# Side-chain substitutions at a nanobody interface with a Rhodococcus GAF domain protein

## The covered surface

The binder, a nanobody (VHH), covers a surface of helices, strands and loops on a GAF domain-containing protein from Rhodococcus. Aliphatic and aromatic side chains make up much of this patch, interspersed with polar residues and accessible backbone groups.

Target sequence: MPDSVPGHAGEMTHGEDPAHRNDDPALMLLGRTRALCEGCLDTVGVDGSAVAVFAGDTTRDLVYATDSTAESIDELQFTLGEGPCLAAYRSHRPELHADMADPAESARWPAFAPELVALGVRGIYAFPLGLWNGGRVGVLELYSDKPRTLDGAQYRAAEDCAAMLGPTVLEELDPTRYPSVWTDPALFPHGNVHVAAGMMAGQLRISPADAISRLRAMAFAEERRITALAEDIIAARVTFPPEEPRGERG

Starting binder sequence: QVQLQESGGGLVQAGGSLRLSCAASGSIFIVLVMGWYRQAPGKQRELVAHSNWDGSTDYADSVKGRFTISRDNAKNTVYLQMNSLKPEDTAVYYCNAKVFSQFAFRAEYWGQGTQVTVSS

Computed backbone of the complex, before any changes:
Amino acid sequence: MPDSVPGHAGEMTHGEDPAHRNDDPALMLLGRTRALCEGCLDTVGVDGSAVAVFAGDTTRDLVYATDSTAESIDELQFTLGEGPCLAAYRSHRPELHADMADPAESARWPAFAPELVALGVRGIYAFPLGLWNGGRVGVLELYSDKPRTLDGAQYRAAEDCAAMLGPTVLEELDPTRYPSVWTDPALFPHGNVHVAAGMMAGQLRISPADAISRLRAMAFAEERRITALAEDIIAARVTFPPEEPRGERG
Amino acid sequence: QVQLQESGGGLVQAGGSLRLSCAASGSIFIVLVMGWYRQAPGKQRELVAHSNWDGSTDYADSVKGRFTISRDNAKNTVYLQMNSLKPEDTAVYYCNAKVFSQFAFRAEYWGQGTQVTVSS
């Protein structure tokens, strides 16, 4: 039905996996977001950062990561469905964990914490991204490869970075200003998983949270990547016919 | 499911006014842009006005000074006040929203349209 979008330029929109993100033309489309994330490393004194956006409690995806470790932290939390990123988003309060190898810090995430430490990460700090009107955008996630408690100045620096990132990321994702970002498939690497979950939720008449949980369970049981399963669902190779009328299983 | 519901169209004499409204309902978490497009018979759909998440607005040149877009974020509703209407404003007016949705992130929705007819 919509047949044209002015400003659609013919830019490359493939999901390439560049070895270096510093000079990638796709990264120019998130220039202010990237600069804030990179600047936060120096002012806070951490080893990397990432920004994720949310559309509900379980619908999230990565927007930018400073390095492959930050990207892996996001992927791990997405795959496991647990971690400090979701917790910070839900509570709208920072999650500060100086050493995830410490059982007192890690007990809340028994699947995530061991995998995080295996990546070589010890400190993890999640700061919610909000708007001036109380809106929730996402989370700034910071990591350190050594145990580290953020002191007062480091904490305030991270808060200031998060406060600037919320509006900045929405501005740089605004399709009226940056039309090519709206169609760029490299953004939101789990987009097909969310589409598949939505198809499942609609077909089964279940919540989005239940749909994504079932997708994770299916991917685990079939020993497949959740993204590959999502592609099969989108292609209608896997479908979910409605259950018979419920009456006896309350 | 996200739905856009327009209202406020109708028949009006040239020089008159109408106010359109569009309410978005359903599973919407962030509305990036809401606005209005119109399509006259035999012509392509064109932007009229939009209001962004940060309160900024843009207007087509043909309606500047006559139309005003406003937005009630608490109700996910956008309004188009149309003053000094001309016969050339006759069209079906469509509400549009570009959002982050829980099923696809980048999602675009259209209303069914409301007819505005300006008689001379």

Residues are numbered sequentially along each chain, without an antibody numbering scheme. All substitutions are in the binder, and each mutant is compared with the parent sequence, the best design up to that point. The structures and effects described here are model predictions, and none has been checked by experiment.

## The binder loops around target P167 to W182

The first mutant carries K98→V in CDR3, where the lysine rests against target P175 and W182. On assessment, it is predicted to perform like the parent sequence, which is retained. Valine touches the same two residues, although binder L32 loses contact with W182. This suggests that the lysine offers mainly a hydrocarbon surface and that its charge matters little.

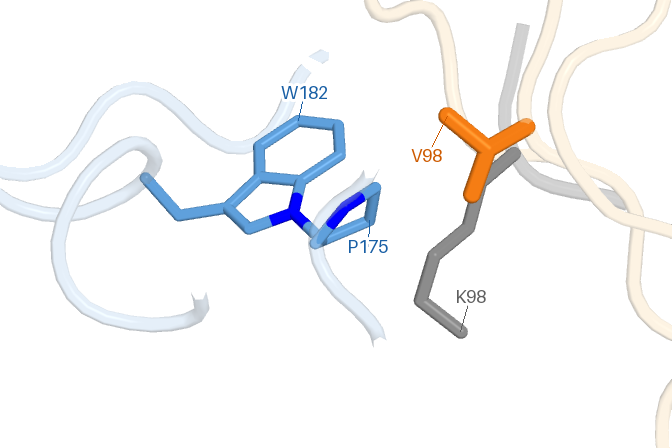
K98→V beside target P175 and W182, with the old side chain in gray, the new one in orange and target residues in blue. Here and below, any dashes link polar atoms that lie close in one sampled model; the discussion ignores those that don't recur across predictions.

The next mutant is W53→Y/D54→Q/K98→Y. In CDR2, W53 lies against target L131, P167, L170 and E171, while D54 has no stable partner; K98 meets P175 and W182. The predicted verdict is an improved binder, and this becomes the parent sequence. Y53 keeps L131 and L170 and hydrogen bonds to target N133. Q54 contacts P167 and bonds to its backbone, Y98 adds target T176, and binder N52 gains a hydrogen bond to E171. Broader packing and added polar contacts plausibly both help, but no single substitution can be credited.

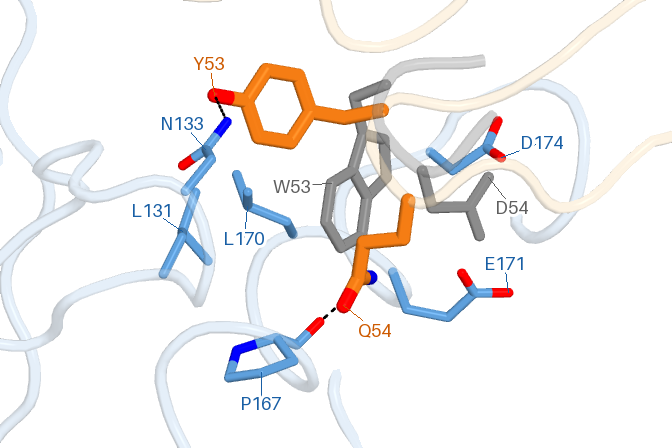
W53→Y and D54→Q with target L131, N133, P167, L170, E171 and D174.

F29→S/Q54→D/Y98→K removes a CDR1 ring lying on target A55 and G56, and reverses the substitutions that contact P167 and the P175, T176 and W182 patch. With these, computed binding comes out weaker, so the parent sequence stands. S29 keeps A55 and bonds to the G56 backbone, and D54 trades P167 for a salt bridge with target R177. K98 no longer reaches T176, and binder N52 loses E171. The new polar contacts apparently do not offset the losses.

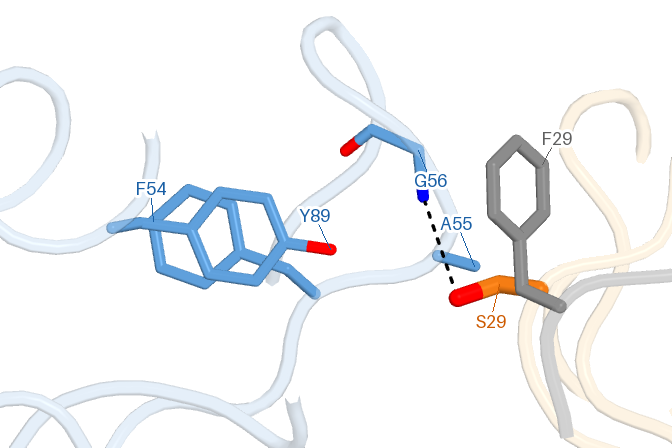
F29→S with target F54, A55, G56 and Y89.

## CDR3 and the target segment from V53 to D61

Q102→E alters a glutamine that hydrogen bonds to target T58. If we introduce it, the model shows steady binding, and it is not adopted. E102 makes a backbone hydrogen bond to target T59 instead. Binder F100 loses target W182, and binder R106 loses its bonds to the W182 and D184 backbone. A contact made through the main chain may explain the tolerance for a new charge.

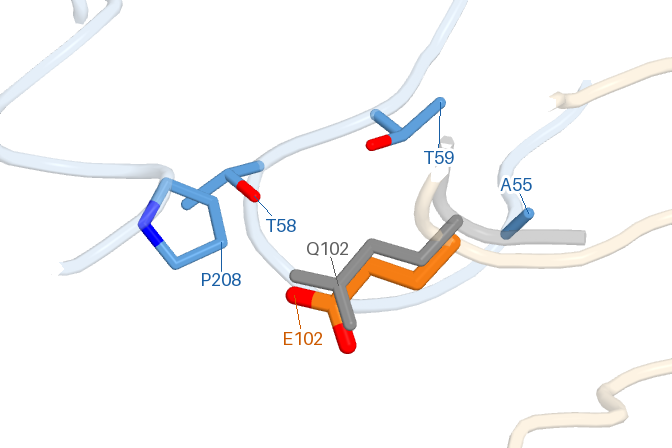
Q102→E with target A55, T58, T59 and P208.

F105→H replaces a ring seated among target V53, A55, T59, R60 and F188. Predicted binding drops sharply, and the substitution is discarded. Histidine touches only F188 and G191, while binder N52 loses its bonds to target E171 and D174 and binder F100 loses L173. The site probably needs a large nonpolar ring, which the smaller, polar imidazole cannot replace.

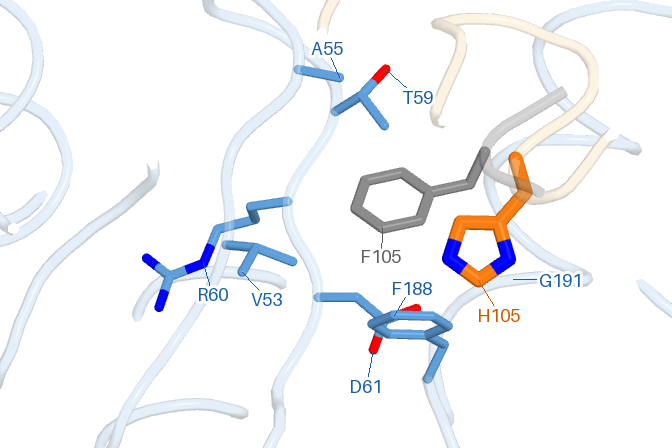
F105→H with target V53, A55, T59, R60, D61, F188 and G191.

## CDR1, CDR2 and other contacts

In L32→M/Y53→M/S56→N, the original leucine touches target W182, the tyrosine meets L131, L170 and N133, and the serine hydrogen bonds to R177. After these substitutions, the binder shows a predicted loss in affinity, leaving the parent sequence in place. M32 shifts to L170 and L173, M53 keeps both leucine contacts without bonding to N133, and N56 has no stable partner. Binder N52 also loses E171. The combined losses may be responsible, though their shares are unknown.

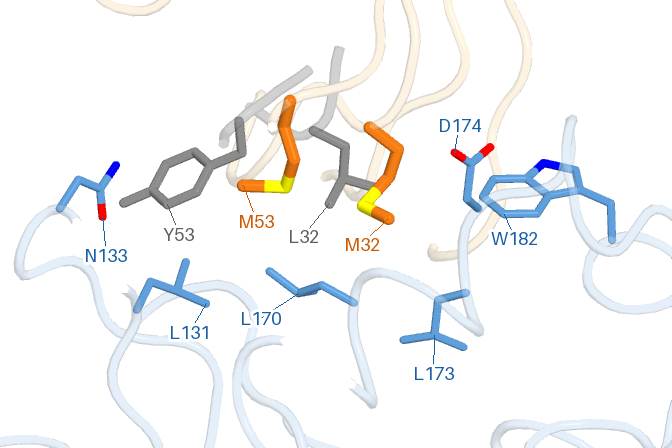
L32→M and Y53→M with target L131, N133, L170, L173, D174 and W182.

Y53→L changes only the tyrosine that contacts target L131, L170 and N133. Assessed alone, it is expected to match the parent sequence and is not kept. Leucine merely grazes L131 and L170, and binder F100 gains L170 while losing W182. Both the N133 bond and the bond from binder N52 to target E171 disappear, so neither seems essential, and their loss alone is unlikely to explain the preceding result.

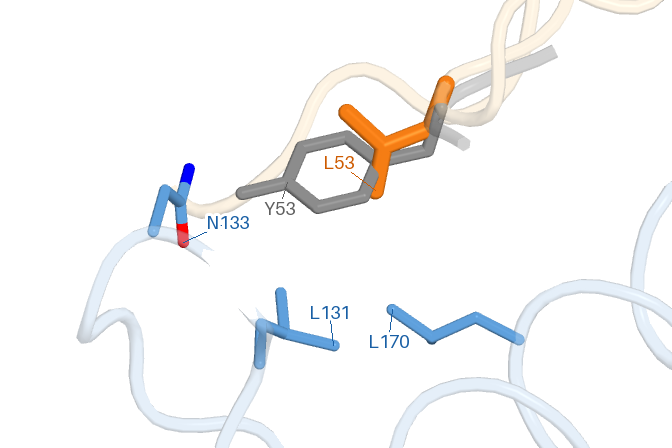
Y53→L with target L131, N133 and L170.

I30→T/S56→K/F103→L alters the binder residues contacting target V137, R177 and P208, respectively. The computed verdict is an impaired binder, which is set aside. T30 makes no lasting contact, K56 brings a positive charge close to R177, and L103 still reaches P208. Binder N52 again loses E171. Lost hydrophobic contact and charge repulsion are both plausible causes.

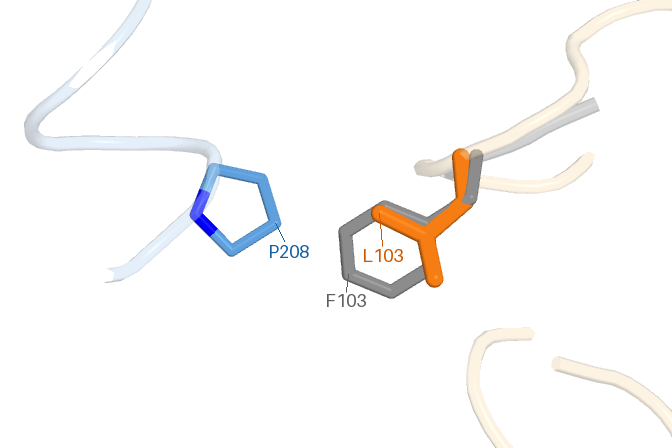
F103→L beside target P208.

## The flanks of CDR3 near target W182

V99→A shortens a side chain that only brushes target W182. With it, modelled binding comes out stronger, and the mutant becomes the parent sequence. Alanine is equally peripheral, and binder F100 loses its W182 contact. The contacts do not explain the gain, though a smaller residue might let the loop settle more favorably.

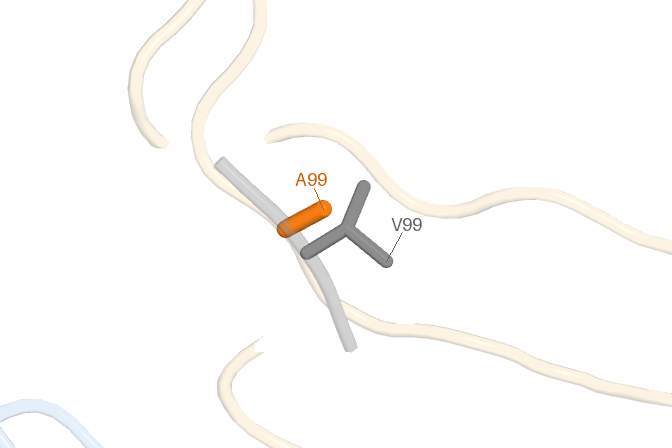
Close-up of V99→A, with no target residue near enough to be drawn.

A107→G removes a methyl group that also makes only marginal contact with target W182. If we introduce it, the prediction is looser binding, so alanine stays. Glycine remains marginal. Binder F29 gains target F54 and Y89 and binder F100 regains W182, but binder Y98 loses T176 and binder F105 loses F54. These mixed shifts give no clear cause; glycine may make the loop too flexible.

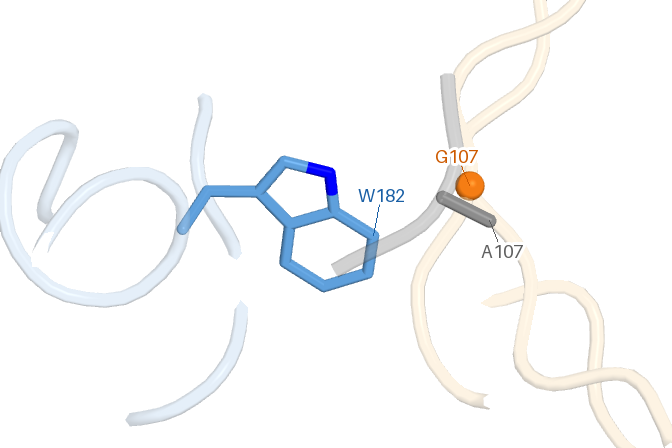
A107→G beside target W182.

## The tip of CDR3

Q54→R/F103→K/F105→K introduces three positive charges. Q54 contacts target P167, F103 covers G198, A201 and P208, and F105 sits among V53, F54, A55, T59, R60, D61, F188 and H194. Predicted binding falls steeply, and the mutant is dropped. The model cannot place this binder reliably, so no new contacts can be assigned. Putting charges where two nonpolar rings lay is a likely cause, although a contribution from R54 cannot be excluded.

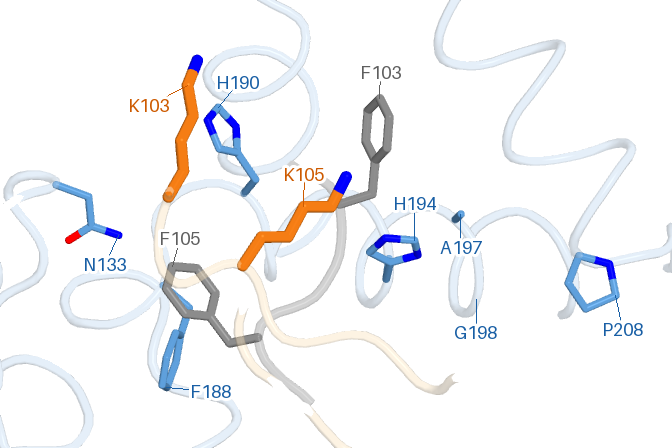
F103→K and F105→K with target N133, F188, H190, H194, A197, G198 and P208.

F103→V changes just the ring over target G198, A201 and P208. After it, the binder shows lower computed affinity, and phenylalanine is retained. Valine has no stable target contact, binder Y98 loses T176, and binder R106 loses its bond to the D184 backbone. Hydrophobicity alone seems insufficient here, since the side chain must also reach the target.

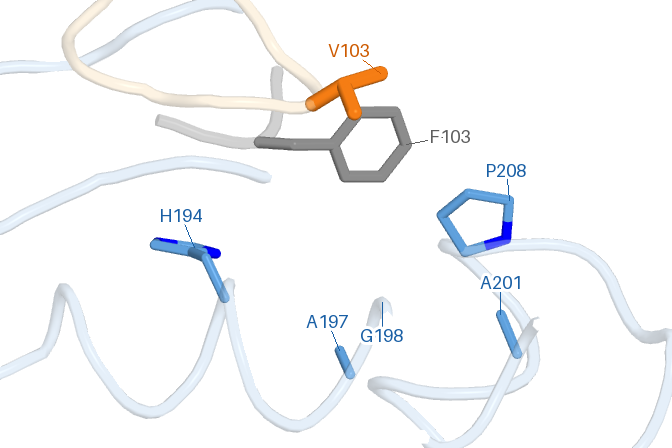
F103→V with target H194, A197, G198, A201 and P208.

In F29→S/S101→N/Q102→E, the original F29 lies on target A55 and G56, S101 skims A55 and T59, and Q102 touches P208 and bonds to T59 through its backbone. On assessment, the mutant is predicted to outperform the parent sequence and replaces it. S29 keeps A55, N101 remains peripheral, and E102 keeps the T59 bond but leaves P208. Binder I30 gains target V137, while binder Q54 loses its bond to the P167 backbone. These contacts do not clearly account for the gain. Q102→E was neutral in an earlier background and F29→S appeared in a weaker combination, so the credit belongs to the set.

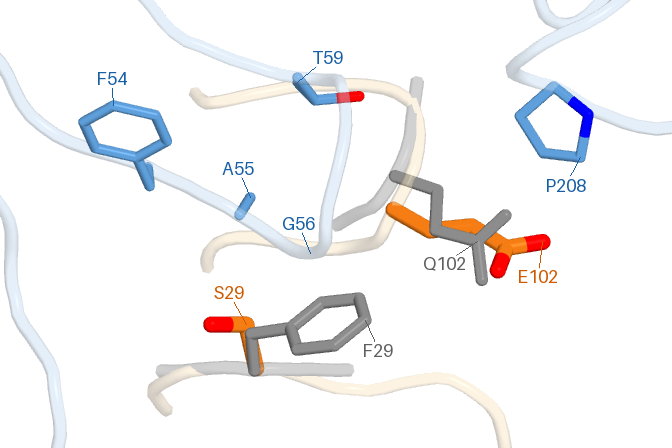
F29→S and Q102→E with target F54, A55, G56, T59 and P208.

N101→M replaces an asparagine in light contact with target A55 and T59. The modelled verdict is an impaired binder, and asparagine stays. Methionine makes no closer contact. Binder E102 switches its bond from target T59 to T58, and binder F103 takes up the backbone bond to T59. Binder F105 loses target F54, and binder R106 loses D184. The longer, nonpolar side chain may disturb the loop without adding useful packing.

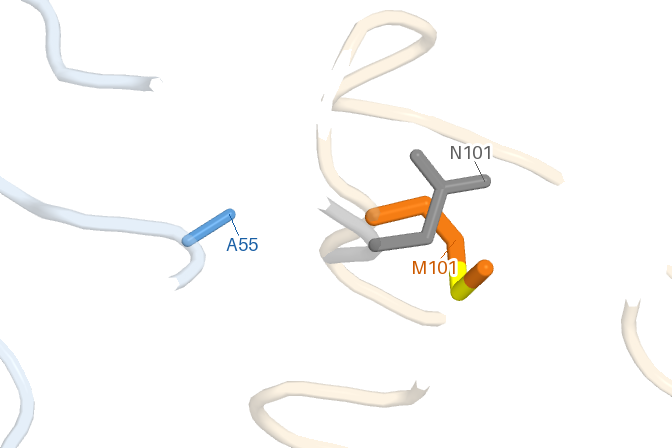
N101→M beside target A55.

## The whole interface

The best design carries F29→S/W53→Y/D54→Q/K98→Y/V99→A/S101→N/Q102→E. It is predicted to bind far better than the starting sequence, and its interface is modelled with confidence.

Final binder sequence: QVQLQESGGGLVQAGGSLRLSCAASGSISIVLVMGWYRQAPGKQRELVAHSNYQGSTDYADSVKGRFTISRDNAKNTVYLQMNSLKPEDTAVYYCNAYAFNEFAFRAEYWGQGTQVTVSS

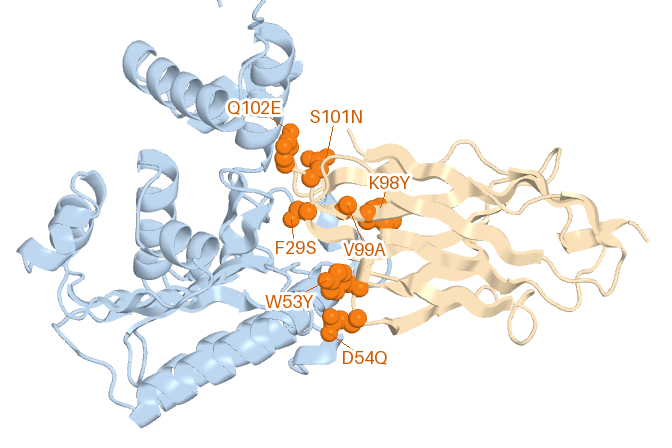
The final complex, with the target in pale blue, the binder in pale orange and side chains that differ from the start as orange spheres.

The predictions favor large nonpolar rings at two binder positions in CDR3: F105, between target F188 and the V53 to D61 segment, and F103, on target G198 and P208. Binder R106 bonds to the target backbone at V181, W182 and D184, and binder N52 bonds to E171 and D174, although neither was varied. Binder I30, L32 and F100 add hydrophobic packing around target L170, L173 and W182.

Position 98 suits a side chain that can lie on target P175 and W182, with tyrosine also reaching T176. Position 53 accepts tyrosine or leucine near target L131 and L170, while Q54 covers P167. At the margins, the predictions favor alanine at 99 and 107, and S29, N101 and E102 as a set. They disfavor histidine at 105, valine at 103, glycine at 107 and methionine at 101. From combined substitutions alone, they also caution against lysines in place of the two rings and a positive charge at binder position 56, next to target R177.